Scientist: The target is an archaeal HTH arsR-type domain-containing protein: MKHKINISQLKKYDINQKIITALADSESRSILFSIIRKGKTATDLSESLKIPLSSVYKKLSDLEDLALILVEKYMISEKGRRFKTYRSRITKAEIIIKKLEPTLRLYGK

The starting minibinder is: MKSTEEMKKELRELVKEAEKYQKKFKETGDEKYFKKYNELLGKIFKLILELLKQGAPFGFTIRFIFF

Modelled complex:
């Protein structure tokens, strides 16, 4: 097996390491677990998980950039405010570490 | 500072323990087992990141289902 890291492989490795870093963060992990089966708003997450709302928005942005979550719906409140629900894109992950490359296998619903 | 081999051993033990509590949670629905499972996951991912930071070649497969 001949594996020299090139620039394309370095970018893939960096993304996988960022995903593992997010999974190591307890707040991000709690968010992911809570929205697997049902989408929730940032406010729902802040209240139910007892995480400051600003931190929830930051974690949601990071998780979305990593494609671990998605916006499920745009909704309109009775007062006409727009808000989003977020849903996990994954229900299962496998972490495979061979040599210097972590490999993630992510499974949806 | 732990050696790479000591860290790999610890990682295997943590994964085995996490699998035990995940199974107990699936069997009982008791939230205390999920809480322990989640705590172990945090330790596992932090240890994986430390192994990767050291840049030491290691060839093993860790395969587990989170949810």
């Amino acid at each position: 097996m001949k594996h020299k890291i090139n620039i394309s492989q370095l970018k893939k490795y960096d993304i996988n390491q960022k995903i593992i870093t997010a999974l190591a963060d307890s707040e991000s992990r709690s968010i992911l677990f809570s929205i697997i089966r049902k989408g929730k708003t940032a406010t729902d997450l802040s209240e139910s998980l007892k995480i400051p709302l600003s931190s929830v928005y930051k974690k949601l942005s990071d998780l979305e950039d990593l494609a671990l979550i998605l916006v499920e719906k745009y909704m309109i409140s009775e007062k006409g405010r727009r808000f989003k629900t977020y849903r996990s894109r994954i229900t299962k992950a496998e972490i495979i570490i061979k040599k210097l490359e972590p490999t993630l296998r992510l499974y949806g619903k | 500072m732990k050696s790479t081999e000591e860290m790999k051993k610890e990682l295997r033990e943590l994964v085995k323990e996490a699998e035990k509590y995940q199974k107990k949670f699936k069997e009982t629905g008791d939230e205390k087992y999920f809480k322990k499972y989640n705590e172990l996951l945090g330790k596992i991912f932090k240890l994986i990141l430390e192994l990767l930071k050291q840049g030491a070649p290691f060839g093993f497969t860790i395969r587990f289902i989170f949810f």

All structures and outcomes here come from computation rather than measurement.

Binder I48 rests against target I20 and I95, and binder F64 against the same I95. Which way does predicted binding move with I48Q+F64L?

Colleague: Sharply downward, and no reliable pose emerges. Polar glutamine may suit that greasy patch poorly, though its effect cannot be separated from F64L. The starting design remains our template, the best design so far.

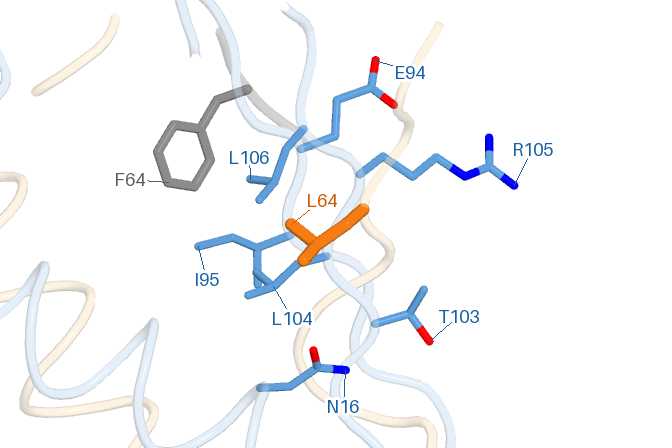
F64L is overlaid on the template's pose near target E94, I95 and L104, with the old side chain gray, the new one orange and target residues blue. These views use one predicted model apiece and draw its polar contacts as dashes; only those that persist from model to model count as bonds in the text.

Scientist: Binder F34 and F67 both touch target F33, and F67 also reaches target I36. Is F34Y+F67Y a downgrade from the template?

Colleague: Yes, a predicted downgrade. The pose is uncertain, but an added hydroxyl could be costly to bury against these nonpolar residues.

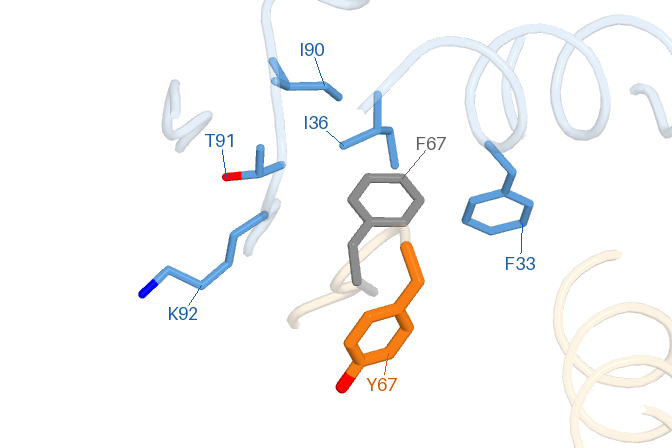
F67Y is overlaid on the template's pose beside target F33, I36 and I90.

Scientist: Binder G55 grazes target L100, binder F60 pairs backbones with target I97, and binder F66 contacts target L23 and A93. Does G55V+F60R+F66I attach better?

Colleague: No, it is predicted to attach far less well, without a dependable pose. Placing arginine's charge near target I97 is one possible cause.

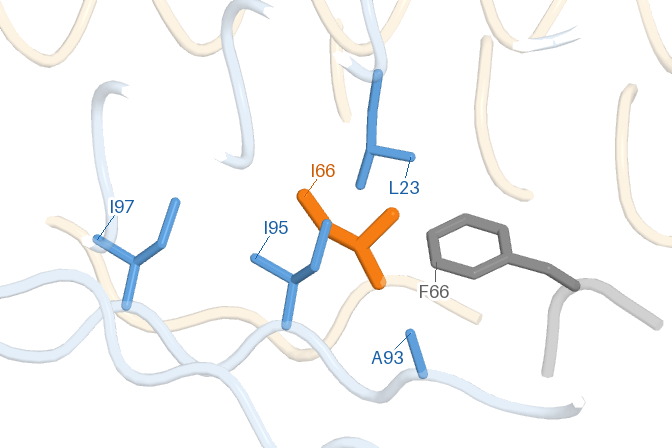
F66I is overlaid on the template's pose near target L23, A93 and I95.

Scientist: In the binder's second helix, F45 covers target L23, A24 and I95, while L49 meets target I20 and T21. Where does F45I+L49I take binding?

Colleague: Downward, in the prediction. The new contacts are unresolved. Isoleucine branches close to the backbone, which may suit the helix and its packing less well.

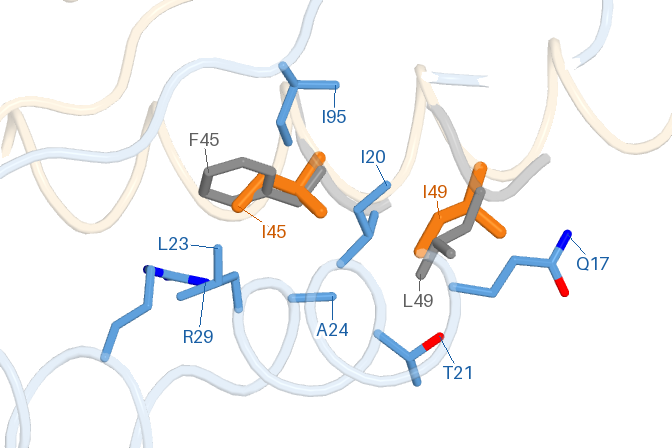
F45I+L49I is shown with target I20, T21, L23, A24 and I95.

Scientist: On the binder's strand, I62 hydrogen-bonds to the backbone of target I95, and F64 leans on that residue. Should I62V+F64I count as a downgrade?

Colleague: No, it is predicted to be essentially a lateral move, so the template stays. Binder V62 keeps the backbone bond, and I64 bonds to the backbone of target A93. Both side chains favor strands, which may preserve the pairing.

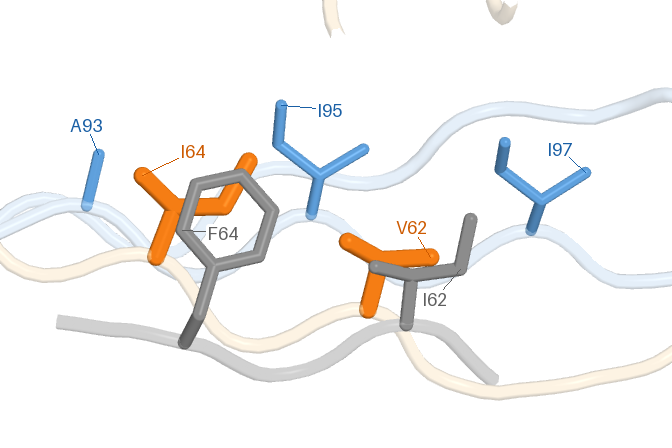
I62V+F64I is shown with target A93, I95 and I97.

Scientist: Binder I62 pairs with target I95, and binder I65 lies against target K92. Is attachment better after I62M+I65L?

Colleague: Yes, modelled attachment improves, and this candidate becomes the template. Both positions keep their partners. Binder P57 gains target K99 and binder F66 gains target L32 and I36, while binder T61 leaves target I96. The strand may settle more comfortably, though neither edit can be credited alone.

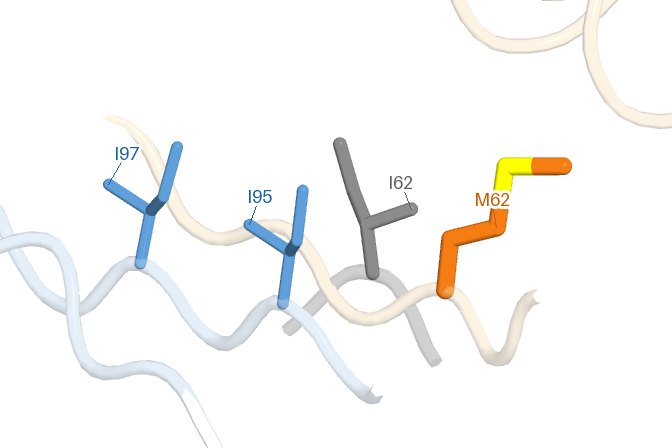
I62M is shown with target I95 and I97.

Scientist: Binder F60 now nestles against target I97, and binder F64 against target A93 and I95, both with backbone bonds. Which direction does binding take with F60Y+F64Y?

Colleague: Steeply downward, as computed. Binder Y60 keeps its backbone bond but loses its packing, and Y64 only brushes target K92 and A93. This nonpolar surface probably accommodates one or both hydroxyls poorly.

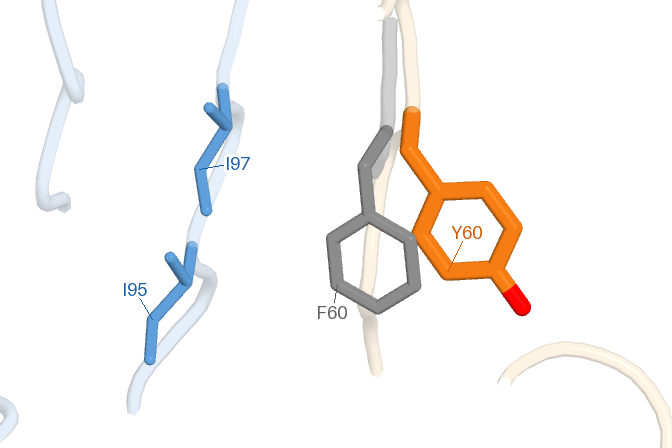
F60Y is shown with target I95 and I97.

Scientist: Binder loop residue F58 touches target I97 and pairs backbones with target K99. On the binder's strand, G59 skims target I97 and L65 meets target K92. Is F58M+G59Y+L65M a step down?

Colleague: No, a predicted upgrade, and all three edits enter the template. The methionines preserve the old contacts, binder Y59 lies against target K98 and K99, and binder F66 gains target K92. A ring along the lysines' hydrocarbon stems plausibly helps, but its contribution is not isolated.

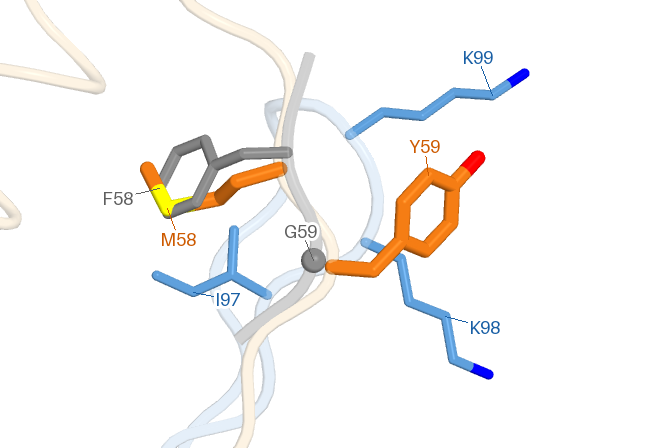
F58M+G59Y is shown with target I97, K98 and K99.

Scientist: Binder A56 grazes target K99 and L100, and binder F60 holds target I97. Binder F66 spans target L23, F33, I36 and I90 through K92. Does A56F+F60I+F66A bind better?

Colleague: No, it is expected to bind much less well. Binder F56 hardly reaches target L100, while binder I60 and A66 have no lasting contacts. Removing both rings may loosen both ends of the strand.

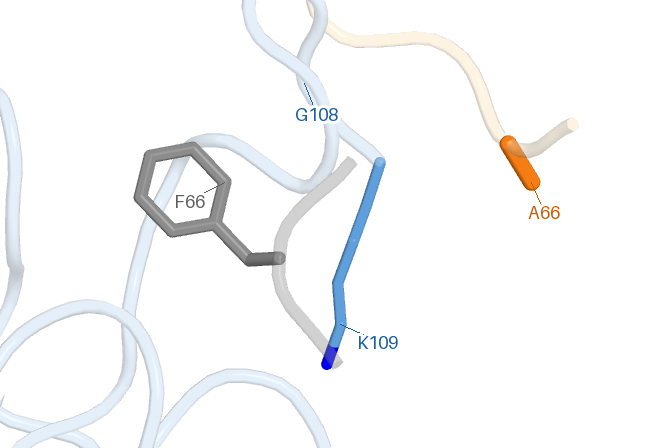
F66A is shown near target G108 and K109, with the old binder overlaid on the new pose.

Scientist: Binder P57 rests on target K99, binder M58 engages target I97 and K99, and binder T61 skims target E94 through I96. How does binding respond to P57E+M58G+T61V?

Colleague: Predicted binding falls a long way. Binder V61 gains packing with target I96, but binder E57 has no stable partner and G58 makes only glancing contact. Trading away proline and adding glycine may leave the loop too mobile.

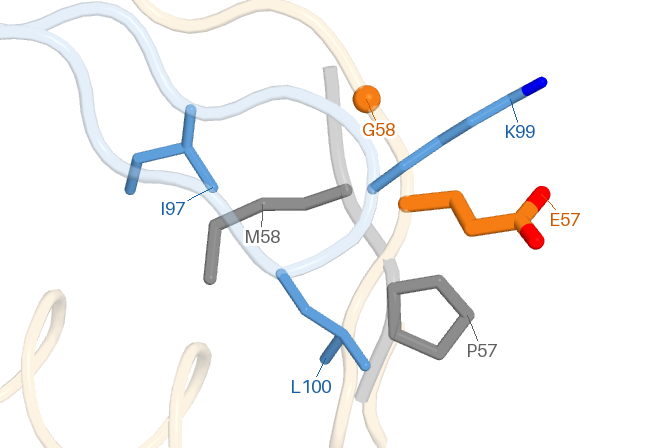
P57E+M58G is shown with target I97, K99 and L100.

Scientist: Binder F64 sits against target L23, A93 and I95. Binder F66 covers the patch around target F33 and I36, which binder F67 just brushes. Would F64Y+F66R+F67M be a downgrade?

Colleague: Yes, a large predicted one, with no trustworthy pose. A hydroxyl and a charge probably fit badly among these hydrophobic residues.

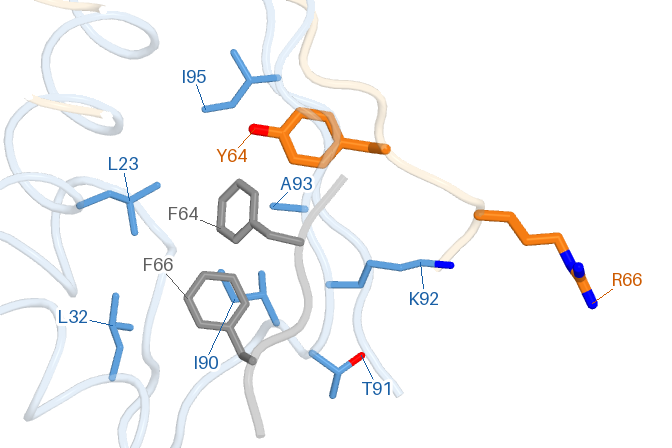
F64Y+F66R is overlaid on the template's pose near target L23, I90, A93 and I95.

Scientist: Binder P57 and M58 cover target K99 and I97, and binder M65 meets target K92. Does P57I+M58F+M65I improve attachment?

Colleague: No, computed attachment is far weaker, even though two edits restore starting residues. All three positions keep their partners, so their contacts do not explain it. Elsewhere, binder F64 loses target L23 and binder F66 loses target K92, perhaps reflecting a shifted strand.

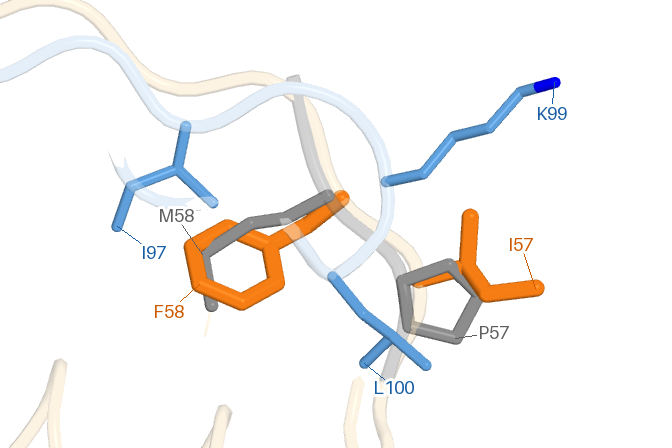
P57I+M58F is shown with target I97, K99 and L100.

Scientist: Binder I44, in the second helix, has no persistent target contact. Binder F66 touches target L23, F33, I36 and I90 through K92. Which way does I44A+F66L move binding?

Colleague: Upward, by prediction, and both edits join the template. Binder L66 retains target F33, I36 and I90 and the backbone bond to target T91. Binder T61 and M62 gain packing with target E94 and I95, respectively. Leucine may let the strand seat better, or I44A may act indirectly.

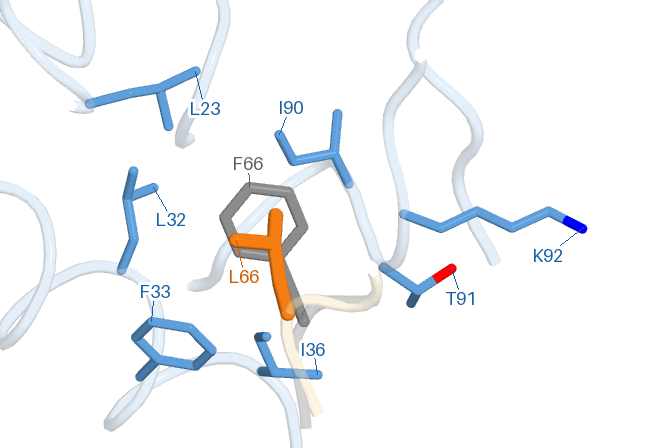
F66L is shown with target L23, F33, I36, I90 and T91.

Scientist: Binder helix residue N38 hydrogen-bonds to target R29 and touches target F33, while binder T61 meets target E94. Is N38D+T61Y a downgrade?

Colleague: No, predicted binding is about level, and the template is unchanged. Binder D38 forms a salt bridge with target R29, and binder Y61 hydrogen-bonds to target E94. However, binder R63 loses its bridge to E94 and sits near the like-charged target K92, so gains and losses may cancel.

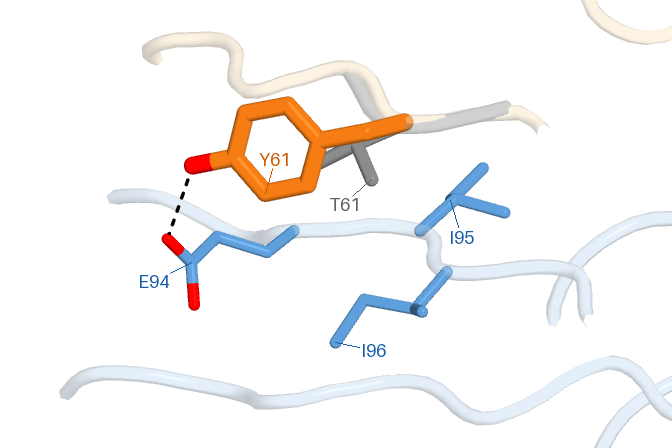
T61Y is shown with target E94, I95 and I96.

Scientist: Binder M58 contacts target I97 and K99, and binder L66 contacts target F33, I36, I90 and T91. Does M58L+L66A hold on better?

Colleague: No, its modelled hold is far weaker. Binder L58 keeps the same partners, but A66 no longer reaches target I90, and binder I48, P57 and F60 also lose packing. Both edited positions retain their backbone bonds, suggesting that side-chain fit matters too and that alanine may be too small.

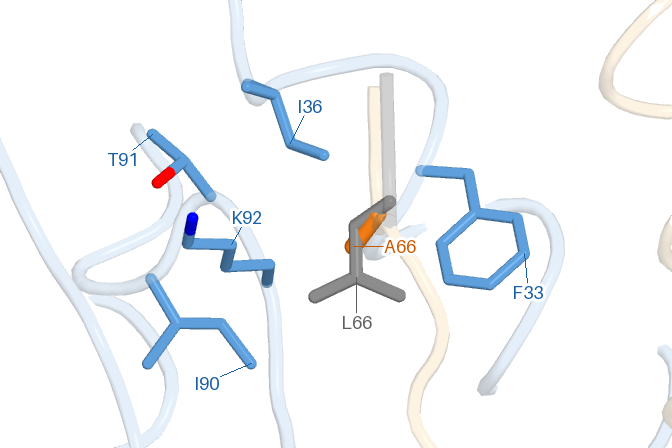
L66A is shown with target F33, I36, I90 and T91.

Scientist: Binder Y37, on the second helix, touches target F33, while binder N38 and T61 engage target R29 and E94. Where does binding go with Y37F+N38D+T61Y?

Colleague: Downward, according to the prediction. Binder F37 still touches target F33, and binder D38 and Y61 repeat their earlier contacts. Since that pair alone is about neutral, Y37F appears responsible in this setting. Binder L52 loses target P102 and binder F64 loses target L23, but no direct contact explains why the hydroxyl matters.

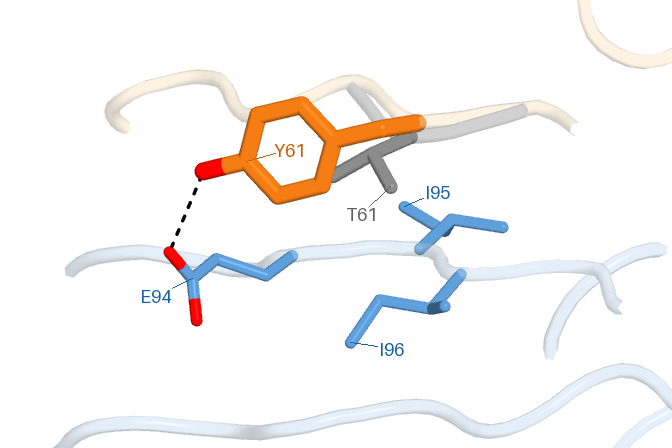
T61Y in this candidate is shown beside target E94, I95 and I96.

Scientist: Binder A56 brushes target K99 and L100, binder F64 covers target L23, A93 and I95, and binder L66 covers target F33, I36, I90 and T91. Should A56E+F64I+L66Q be considered a downgrade?

Colleague: Yes, a severe one as modelled. The backbone bonds persist, but binder I64 shifts its packing to target F33, and binder Q66 retains only target T91. F64I is tolerated alongside I62V earlier, so polar glutamine is a plausible culprit, though the other edits may contribute.

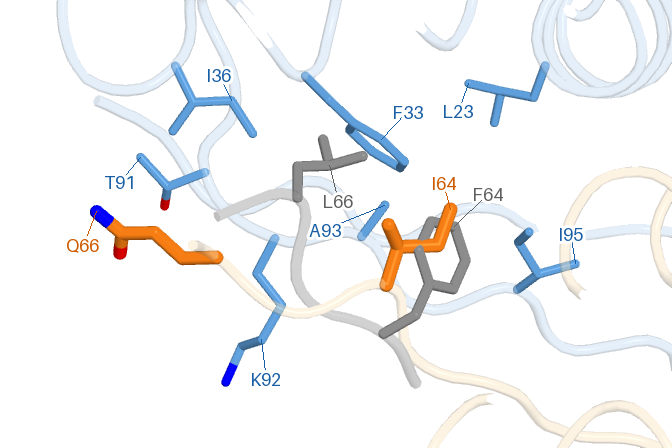
F64I+L66Q is shown with target L23, F33, I36, T91, A93 and I95.

Scientist: Which design comes out best overall?

Colleague: The one carrying I44A+F58M+G59Y+I62M+I65M+F66L. It is predicted to bind far better than the start, with a confidently modelled interface: MKSTEEMKKELRELVKEAEKYQKKFKETGDEKYFKKYNELLGKAFKLILELLKQGAPMYFTMRFMLF

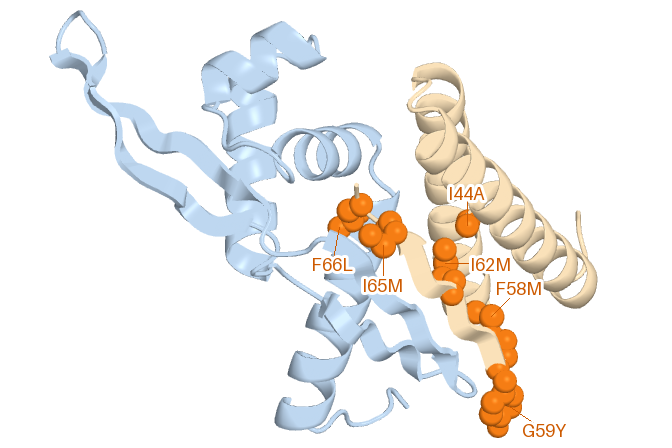
The final complex shows the target in pale blue and the binder in pale orange, with side chains that differ from the start as orange spheres.

Scientist: What does this target want from a binder?

Colleague: The predictions favor a strand and flanking loops that pair with the target's backbone, joining binder positions 58, 60, 62, 64 and 66 to target K99, I97, I95, A93 and T91. These binder positions do best with hydrophobic side chains: methionine at 58 and 62, phenylalanine at 60 and 64, and leucine at 66. Around them, binder P57, Y59 and M65 lie against target lysines, and binder R63 bridges to target E94.

They also favor a helix laying binder F45, I48, L49 and L52 across target I20, L23, I95 and P102. Binder F34 and Y37 supply rings against target F33, and binder N38 offers a polar partner for target R29.

Candidates are predicted to fare poorly with polar or charged groups at binder 48, 60, 64 or 66, with tiny residues at 58 or 66, or with P57 replaced. Those edits all come in combinations, so they are cautions rather than single-residue rules.